The target is a GIY-YIG domain-containing protein from Chloroflexota.

Target sequence: MPARGTYLLILRLDRDVVGLPVGKLGALDFPAGYYLYIGSAFGSGGLPARLAYHAKRRKTRRHWHIDYLREHGELEEAWIIACPVRLEHAWVSALSAAPDVQPVAPGFGASDSPCTSHLFFSPVRPSSHTLAETLFQGIEKVSDCITHLSIEVHTFHDRQLTPA

Starting nanobody, numbered sequentially along the chain: DVQLVESGGGLVQAGGSLRLSCAASGFTGSDSWTYWGRQAPGKGREWVSGIDDDSDDTYYADSVKGRFTISRDNAKNTLYLQMNNLKPEDTALYYCARMEYTGRWELYWGQGTQVTVSS

All structures and outcomes here are a model's predictions, and none has been confirmed by experiment.

The first step changes the binder's Ser32 to Tyr in CDR1, where the serine only grazes target His129. By the model, the variant is more likely to bind, and it becomes the template, the design on which further mutations are made. Tyr32 has no lasting contact with the target, so the benefit may come through its neighbors: binder Trp33 gains a hydrogen bond to target His129, and binder Tyr35 switches its hydrogen bond from target Glu140 to Glu133.

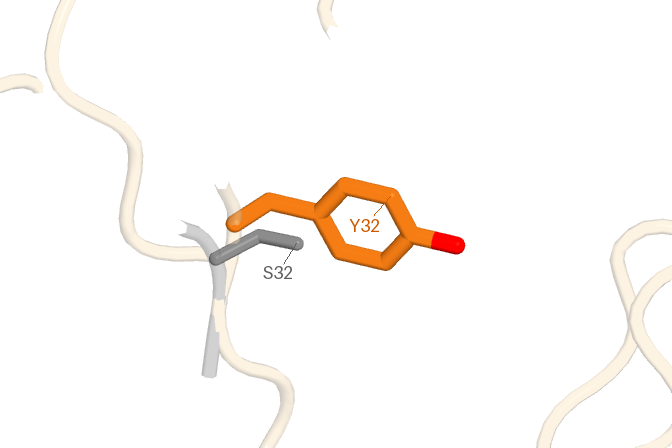
Ser32 to Tyr, with the old side chain in gray and the new in orange; target residues, blue in close-ups, are too distant to appear here. Only one of the repeated predictions is pictured each time, with dashes for its possible hydrogen bonds; the text counts only contacts that most of the models share.

Next come Met99 to Ile, Trp105 to Met and Tyr108 to Ser, all in CDR3. Met99 lies against His129, Ala132, Glu133 and Phe136 on a target helix. Trp105 shares much of that surface and also reaches target Trp79, while Tyr108 rests on target His148. This variant is predicted to be far less likely to bind, and the model cannot place it with confidence. Losing two aromatic side chains probably removes important packing, though no single mutation can be blamed.

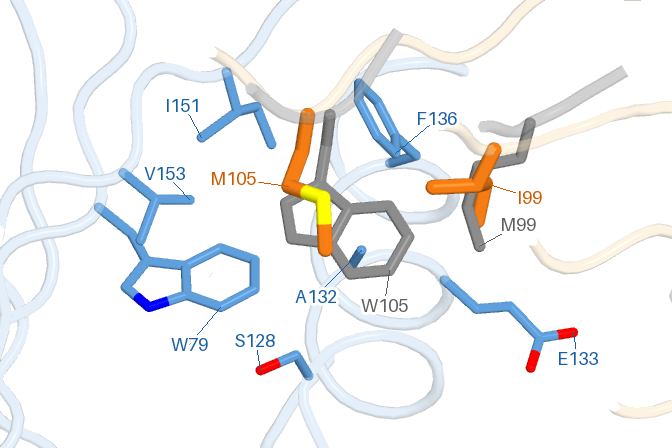
Trp105 to Met and Met99 to Ile, near target Trp79, Ala132, Glu133 and Phe136.

Another CDR3 step combines Tyr101 to Arg, Leu107 to Val and Tyr108 to Phe. Tyr101 has no stable partner, Leu107 touches target Phe136, Glu140 and Leu149, and Tyr108 meets target His148. The model finds binding far less likely. Arg101 adds a hydrogen bond to target Ser128 and Phe108 preserves the ring's contact, but Val107 falls short of target Glu140, which also loses its hydrogen bond to binder Trp47. Valine's shorter reach may contribute to the loss.

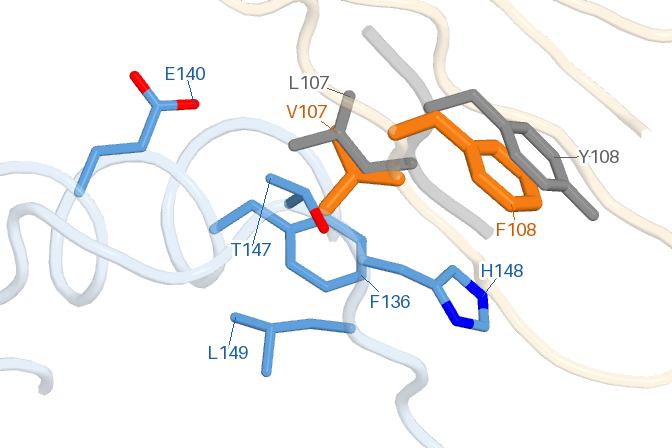
Leu107 to Val and Tyr108 to Phe, with target Phe136, Glu140, His148 and Leu149.

Back in CDR1, Asp31 to Asn, Tyr32 to Ser and Thr34 to Ser replace residues that make no consistent contact with the target. Binding becomes much less likely in the prediction. Asn31 picks up a backbone hydrogen bond with target His129, but the hydrogen bonds that binder Trp33 and Tyr35 gained in the first step disappear. That fits an indirect role for Tyr32 in arranging the loop, although the other two mutations may matter too.

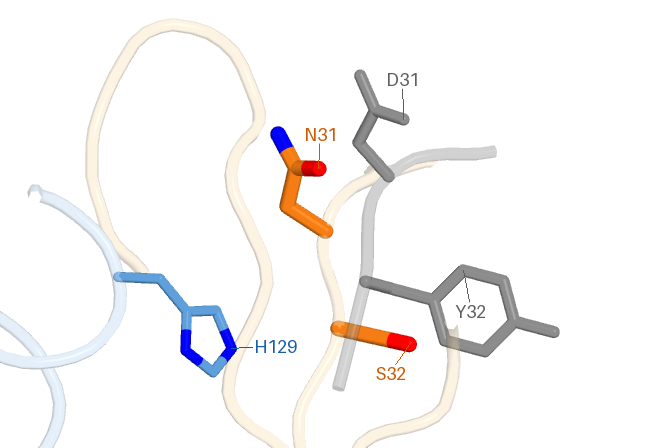
Asp31 to Asn and Tyr32 to Ser, beside target His129.

The following step spans CDR1 and CDR3 with Trp33 to Gln, Arg104 to Tyr and Trp105 to His. Trp33 leans on and hydrogen-bonds to target His129, Arg104 forms a salt bridge with target Glu152, and Trp105 sits between the target's helix and strands. The model rates the result far less likely to bind and finds no reliable arrangement for the complex. Giving up two large indole rings and a charge pair together is a plausible cause.

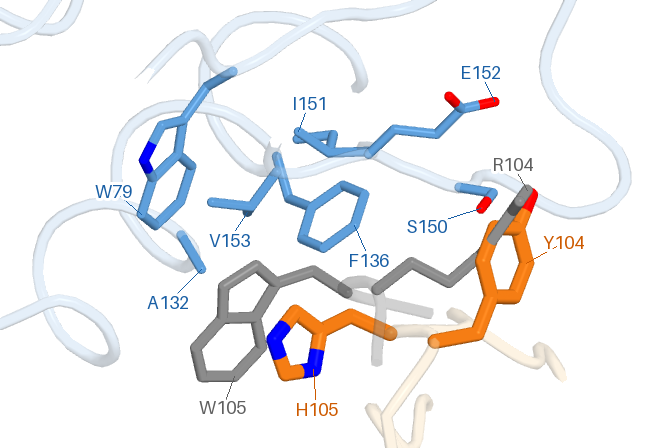
Trp105 to His and Arg104 to Tyr, overlaid on the template's pose near target Trp79, Phe136 and Glu152.

Tyr35 to Arg is then tried with Tyr101 to His and Leu107 to Val. In the template, Tyr35 hydrogen-bonds to target Glu133, Tyr101 has no regular partner, and Leu107 contacts target Phe136, Glu140 and Leu149. The variant is less likely to bind, by the model. Arg35 forms salt bridges with target Glu133 and Glu140, yet binder Val107 and Trp47 both lose touch with Glu140. The new charge pairs apparently do not make up for what is lost.

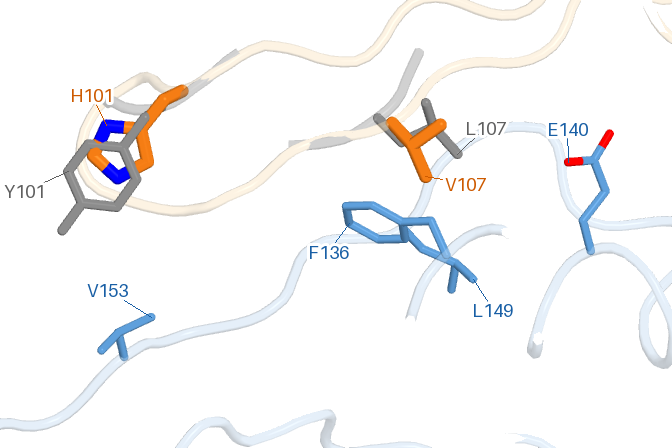
Leu107 to Val and Tyr101 to His, with target Phe136, Glu140, Leu149 and Val153.

The next mutations are Tyr59 to Thr, Arg104 to Gln and Leu107 to Lys. Tyr59, in CDR2, has no steady contact, whereas Arg104 pairs with target Glu152 and Leu107 covers the patch around target Phe136. The predicted chance of binding is about the same, so the template stays. Gln104 still touches Glu152, without the salt bridge. Lys107 keeps the Phe136 contact and the backbone hydrogen bond to target Leu149, and forms a salt bridge with target Glu140 as binder Trp47 lets go of it. Lysine's long hydrocarbon stem may stand in for leucine while its charged tip suits the glutamate.

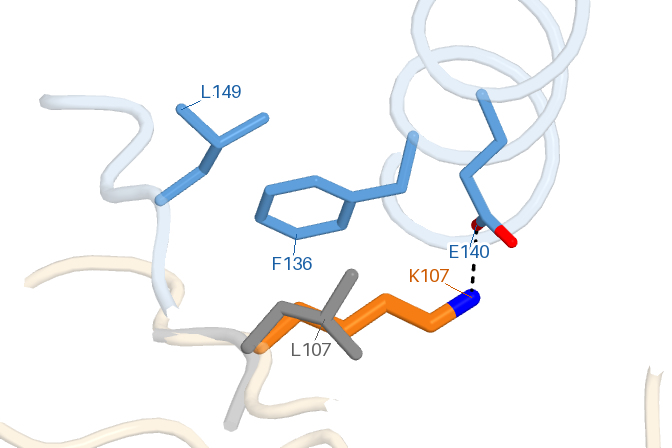
Leu107 to Lys, among target Phe136, Glu140 and Leu149.

Met99 to Leu, on its own, alters a CDR3 residue that lies along the target helix from His129 to Phe136. The model sees little change in the likelihood of binding, and the methionine is retained. Leu99 touches only Phe136, while binder Tyr35 and Arg104 gain hydrogen bonds to target His129 and Ser150, respectively. These may offset the narrower packing.

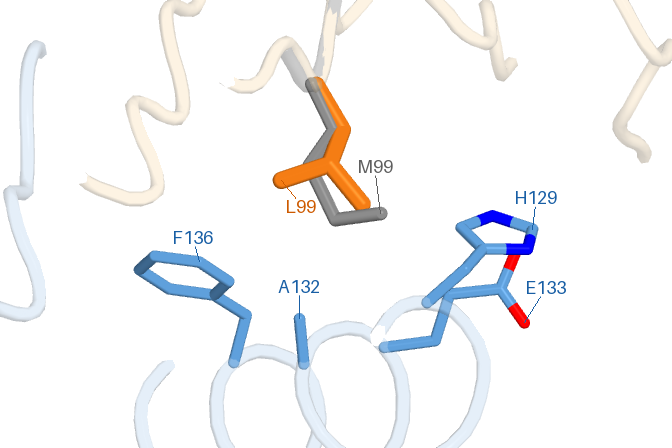
Met99 to Leu, facing target His129, Ala132, Glu133 and Phe136.

Glu106 to Arg reverses the charge of a CDR3 residue that hydrogen-bonds to His148 and Ser150 on a target strand. This mutation alone makes binding far less likely in the model, which no longer settles on a trustworthy complex. A carboxylate accepts hydrogen bonds, whereas arginine's bulkier tip donates them, so it is probably a poor match for these two partners.

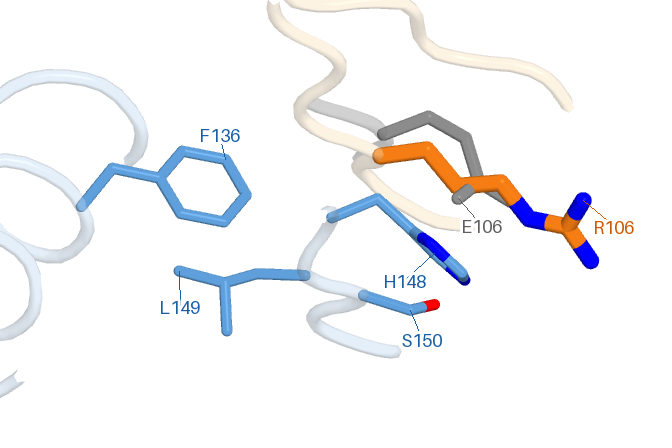
Glu106 to Arg, with target Phe136, His148, Leu149 and Ser150.

Ser55 to Gly and Asp56 to Ser in CDR2 are joined by Glu100 to Gln in CDR3. None of the original residues holds a contact with the target. By the model, the variant is about as likely to bind as the template, and it is not adopted. The replacements make no lasting contacts either, which suggests that these positions have some freedom to vary.

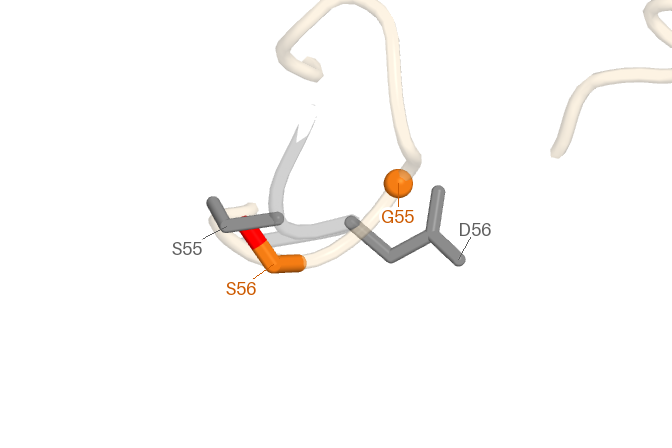
Ser55 to Gly and Asp56 to Ser, with the template overlaid on the variant's pose and no target residue close enough to draw.

Trp33 to Leu, Met99 to Phe and Tyr108 to Leu exchange one hydrophobic shape for another. Trp33 engages target His129, Met99 lies on the same helix, and Tyr108 contacts target His148. The prediction is that binding is far less likely, with the nanobody's position left uncertain. Leucine cannot supply tryptophan's side-chain hydrogen bond, and a rigid phenyl ring may fit badly where methionine can flex, but the effects cannot be separated.

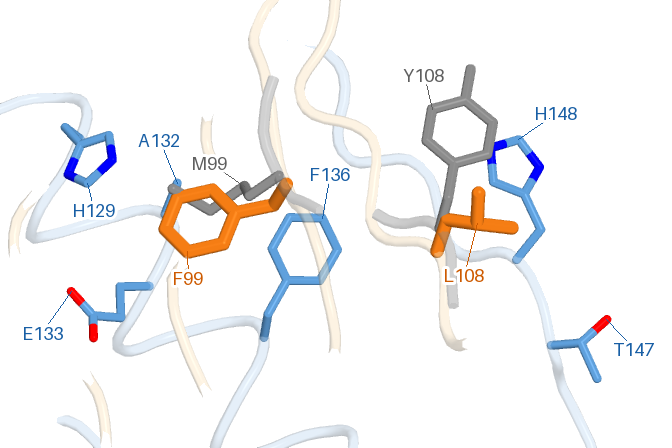
Met99 to Phe and Tyr108 to Leu, near target His129, Glu133, Phe136 and His148.

Another step brings together Gly29 to Ala, Trp105 to Ile and Glu106 to Asp. Gly29, in CDR1, has no stable target contact, Trp105 nestles against target Trp79 and the helix, and Glu106 bonds to target His148 and Ser150. The combination is much less likely to bind, according to the model, and yields no dependable binding geometry. Isoleucine is a reasonable suspect, since it cannot cover the surface that an indole does.

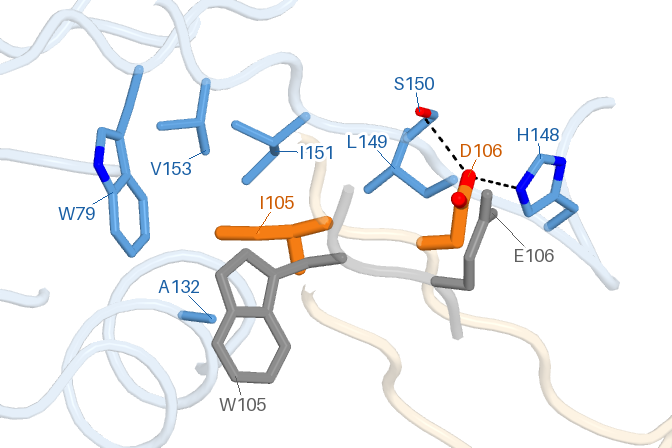
Trp105 to Ile and Glu106 to Asp, with target Trp79, Ala132, His148 and Ser150.

Within CDR3, Trp105 to Lys is tried alongside Leu107 to Tyr and Tyr108 to Leu. Trp105 and Leu107 both touch target Phe136 and make backbone hydrogen bonds to the target strand, where Tyr108 meets His148. The model judges binding far less likely and cannot dock the variant convincingly. Putting a charge into the largely nonpolar site of Trp105, while reshaping nearby side chains, may disrupt that backbone pairing.

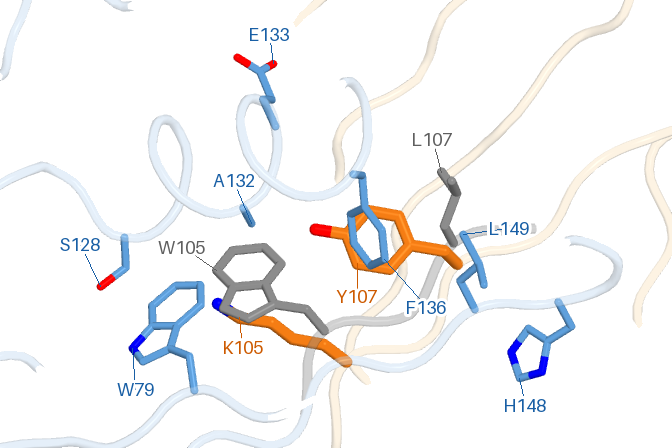
Leu107 to Tyr and Trp105 to Lys, overlaid on the template's pose near target Trp79, Phe136 and Leu149.

Then come Gly29 to Ser, Asp56 to Ser and Glu106 to Asp. Of the old residues, only Glu106 consistently engages the target, through His148 and Ser150. The model finds this design more likely to bind, and all three mutations enter the template. Asp106 keeps both hydrogen bonds and the serines gain no steady partners, so the contacts do not explain the gain. Aspartate is evidently acceptable here, which adds to the suspicion on Trp105 to Ile in the earlier combination.

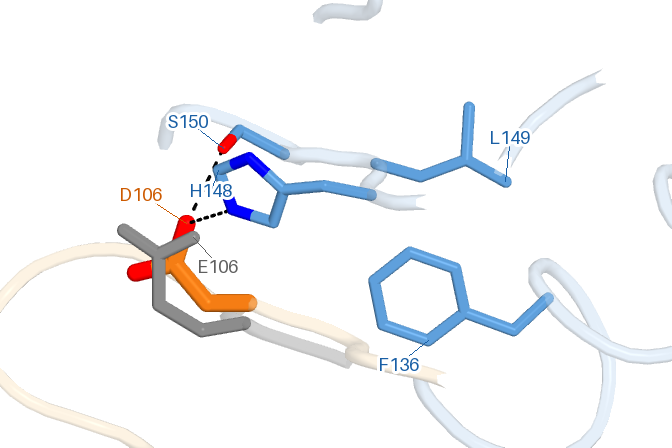
Glu106 to Asp, beside target Phe136, His148, Leu149 and Ser150.

In CDR2, the next step makes Asp52 to Ser, Ser55 to Gly and Asp57 to Glu. Asp52 just brushes target His129, and the other two have no regular contact. Binding is again predicted to be more likely, and this variant becomes the template. None of the new residues holds on to the target, but binder Tyr35 gains a hydrogen bond to target His129. The altered loop may help it settle there, though no one mutation can be credited.

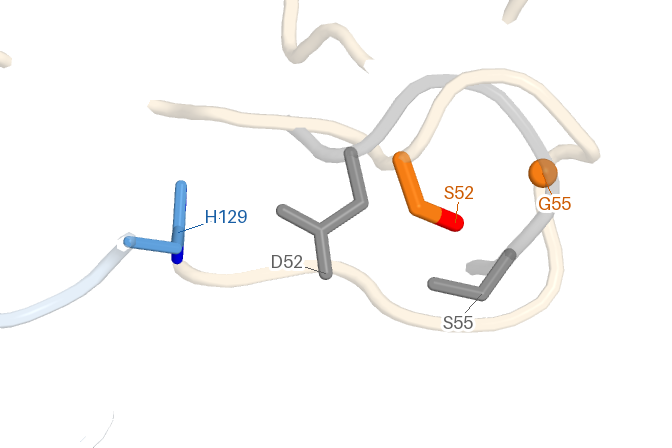
Asp52 to Ser and Ser55 to Gly, with target His129.

Asp106 to Val places a nonpolar side chain where the binder hydrogen-bonds to target His148 and Ser150. By the model, this design is far less likely to bind. Val106 only skims target Phe136, Leu149 and Ser150, and the binder's framework residues Arg45 and Trp109 lose their hydrogen bonds to the backbone of target Ile146 and Thr147. The carboxylate therefore seems to help secure the neighboring interface as well as its own partners.

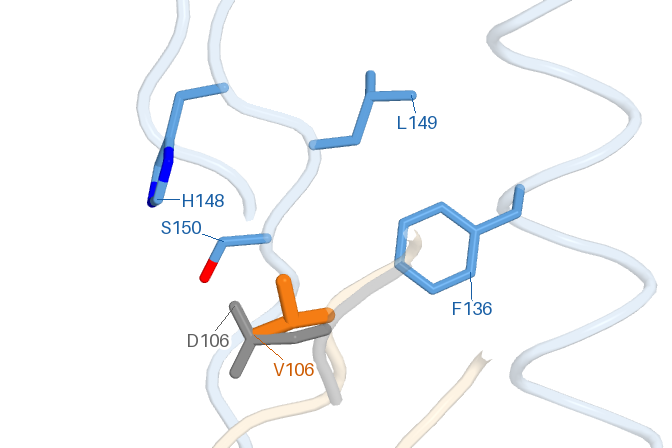
Asp106 to Val, near target Phe136, His148, Leu149 and Ser150.

Gly103 to Thr, Arg104 to Val and Trp105 to His change consecutive CDR3 residues. Gly103 lightly touches target Val153, Arg104 pairs with target Glu152, and Trp105 spans target Trp79 and the helix. Binding comes out far less likely in the model, with no clear placement of the nanobody. Since an earlier variant tolerated losing the salt bridge, the smaller, more polar ring at 105 is a likelier cause, though two new branched residues could also strain the loop.

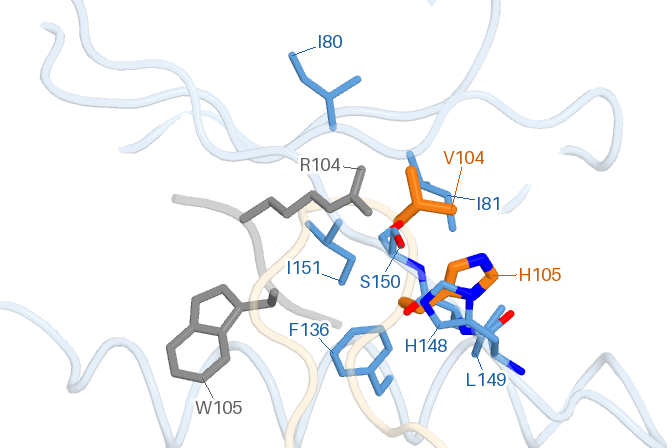
Trp105 to His and Arg104 to Val, overlaid on the template's pose with target Phe136, His148, Ser150 and Ile151.

The best design overall is the template carrying Gly29 to Ser, Ser32 to Tyr, Asp52 to Ser, Ser55 to Gly, Asp56 to Ser, Asp57 to Glu and Glu106 to Asp. By the model, it is far more likely to bind than the starting nanobody, and its interface is predicted with confidence.

Final sequence: DVQLVESGGGLVQAGGSLRLSCAASGFTSSDYWTYWGRQAPGKGREWVSGISDDGSETYYADSVKGRFTISRDNAKNTLYLQMNNLKPEDTALYYCARMEYTGRWDLYWGQGTQVTVSS

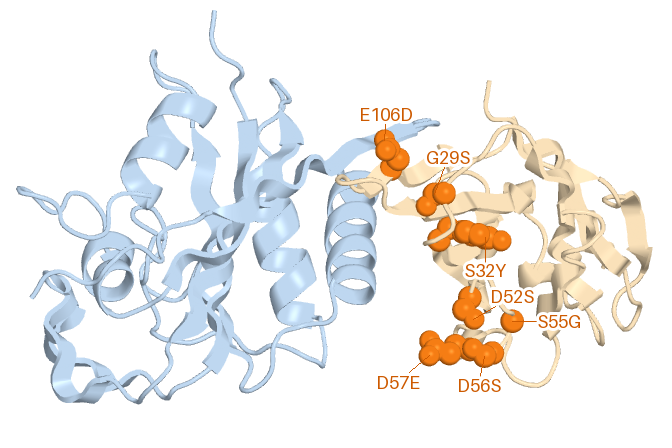
The final complex, with the target in pale blue, the binder in pale orange and the side chains that differ from the start as orange spheres.

For this target, the predictions favor a CDR3 that packs against the helix while binder positions 105, 107 and 109 pair with the backbone of target Ile151, Leu149 and Thr147. The clearest preference is an acidic residue at binder position 106, facing target His148 and Ser150: Asp and Glu both serve, whereas Arg or Val alone is very costly. Tryptophan also looks important at 105. Every variant that replaces it fares far worse, though always with other mutations present.

The model allows more latitude elsewhere on the binder. Position 99 accepts Met or Leu against target Phe136, and Gln104 and Lys107 are tolerated in combination, while Val107 appears only in poorer designs. The best design also keeps its Trp33 and Tyr35 on target His129 and Glu133, its Tyr108 on target His148, and its framework Arg45, Trp47 and Trp109 around target Glu140. The predictions favor preserving this aromatic-rich core, avoiding smaller residues at 105 or loss of the acid at 106, and seeking gains at the margins, as with Tyr32 and the CDR2 loop.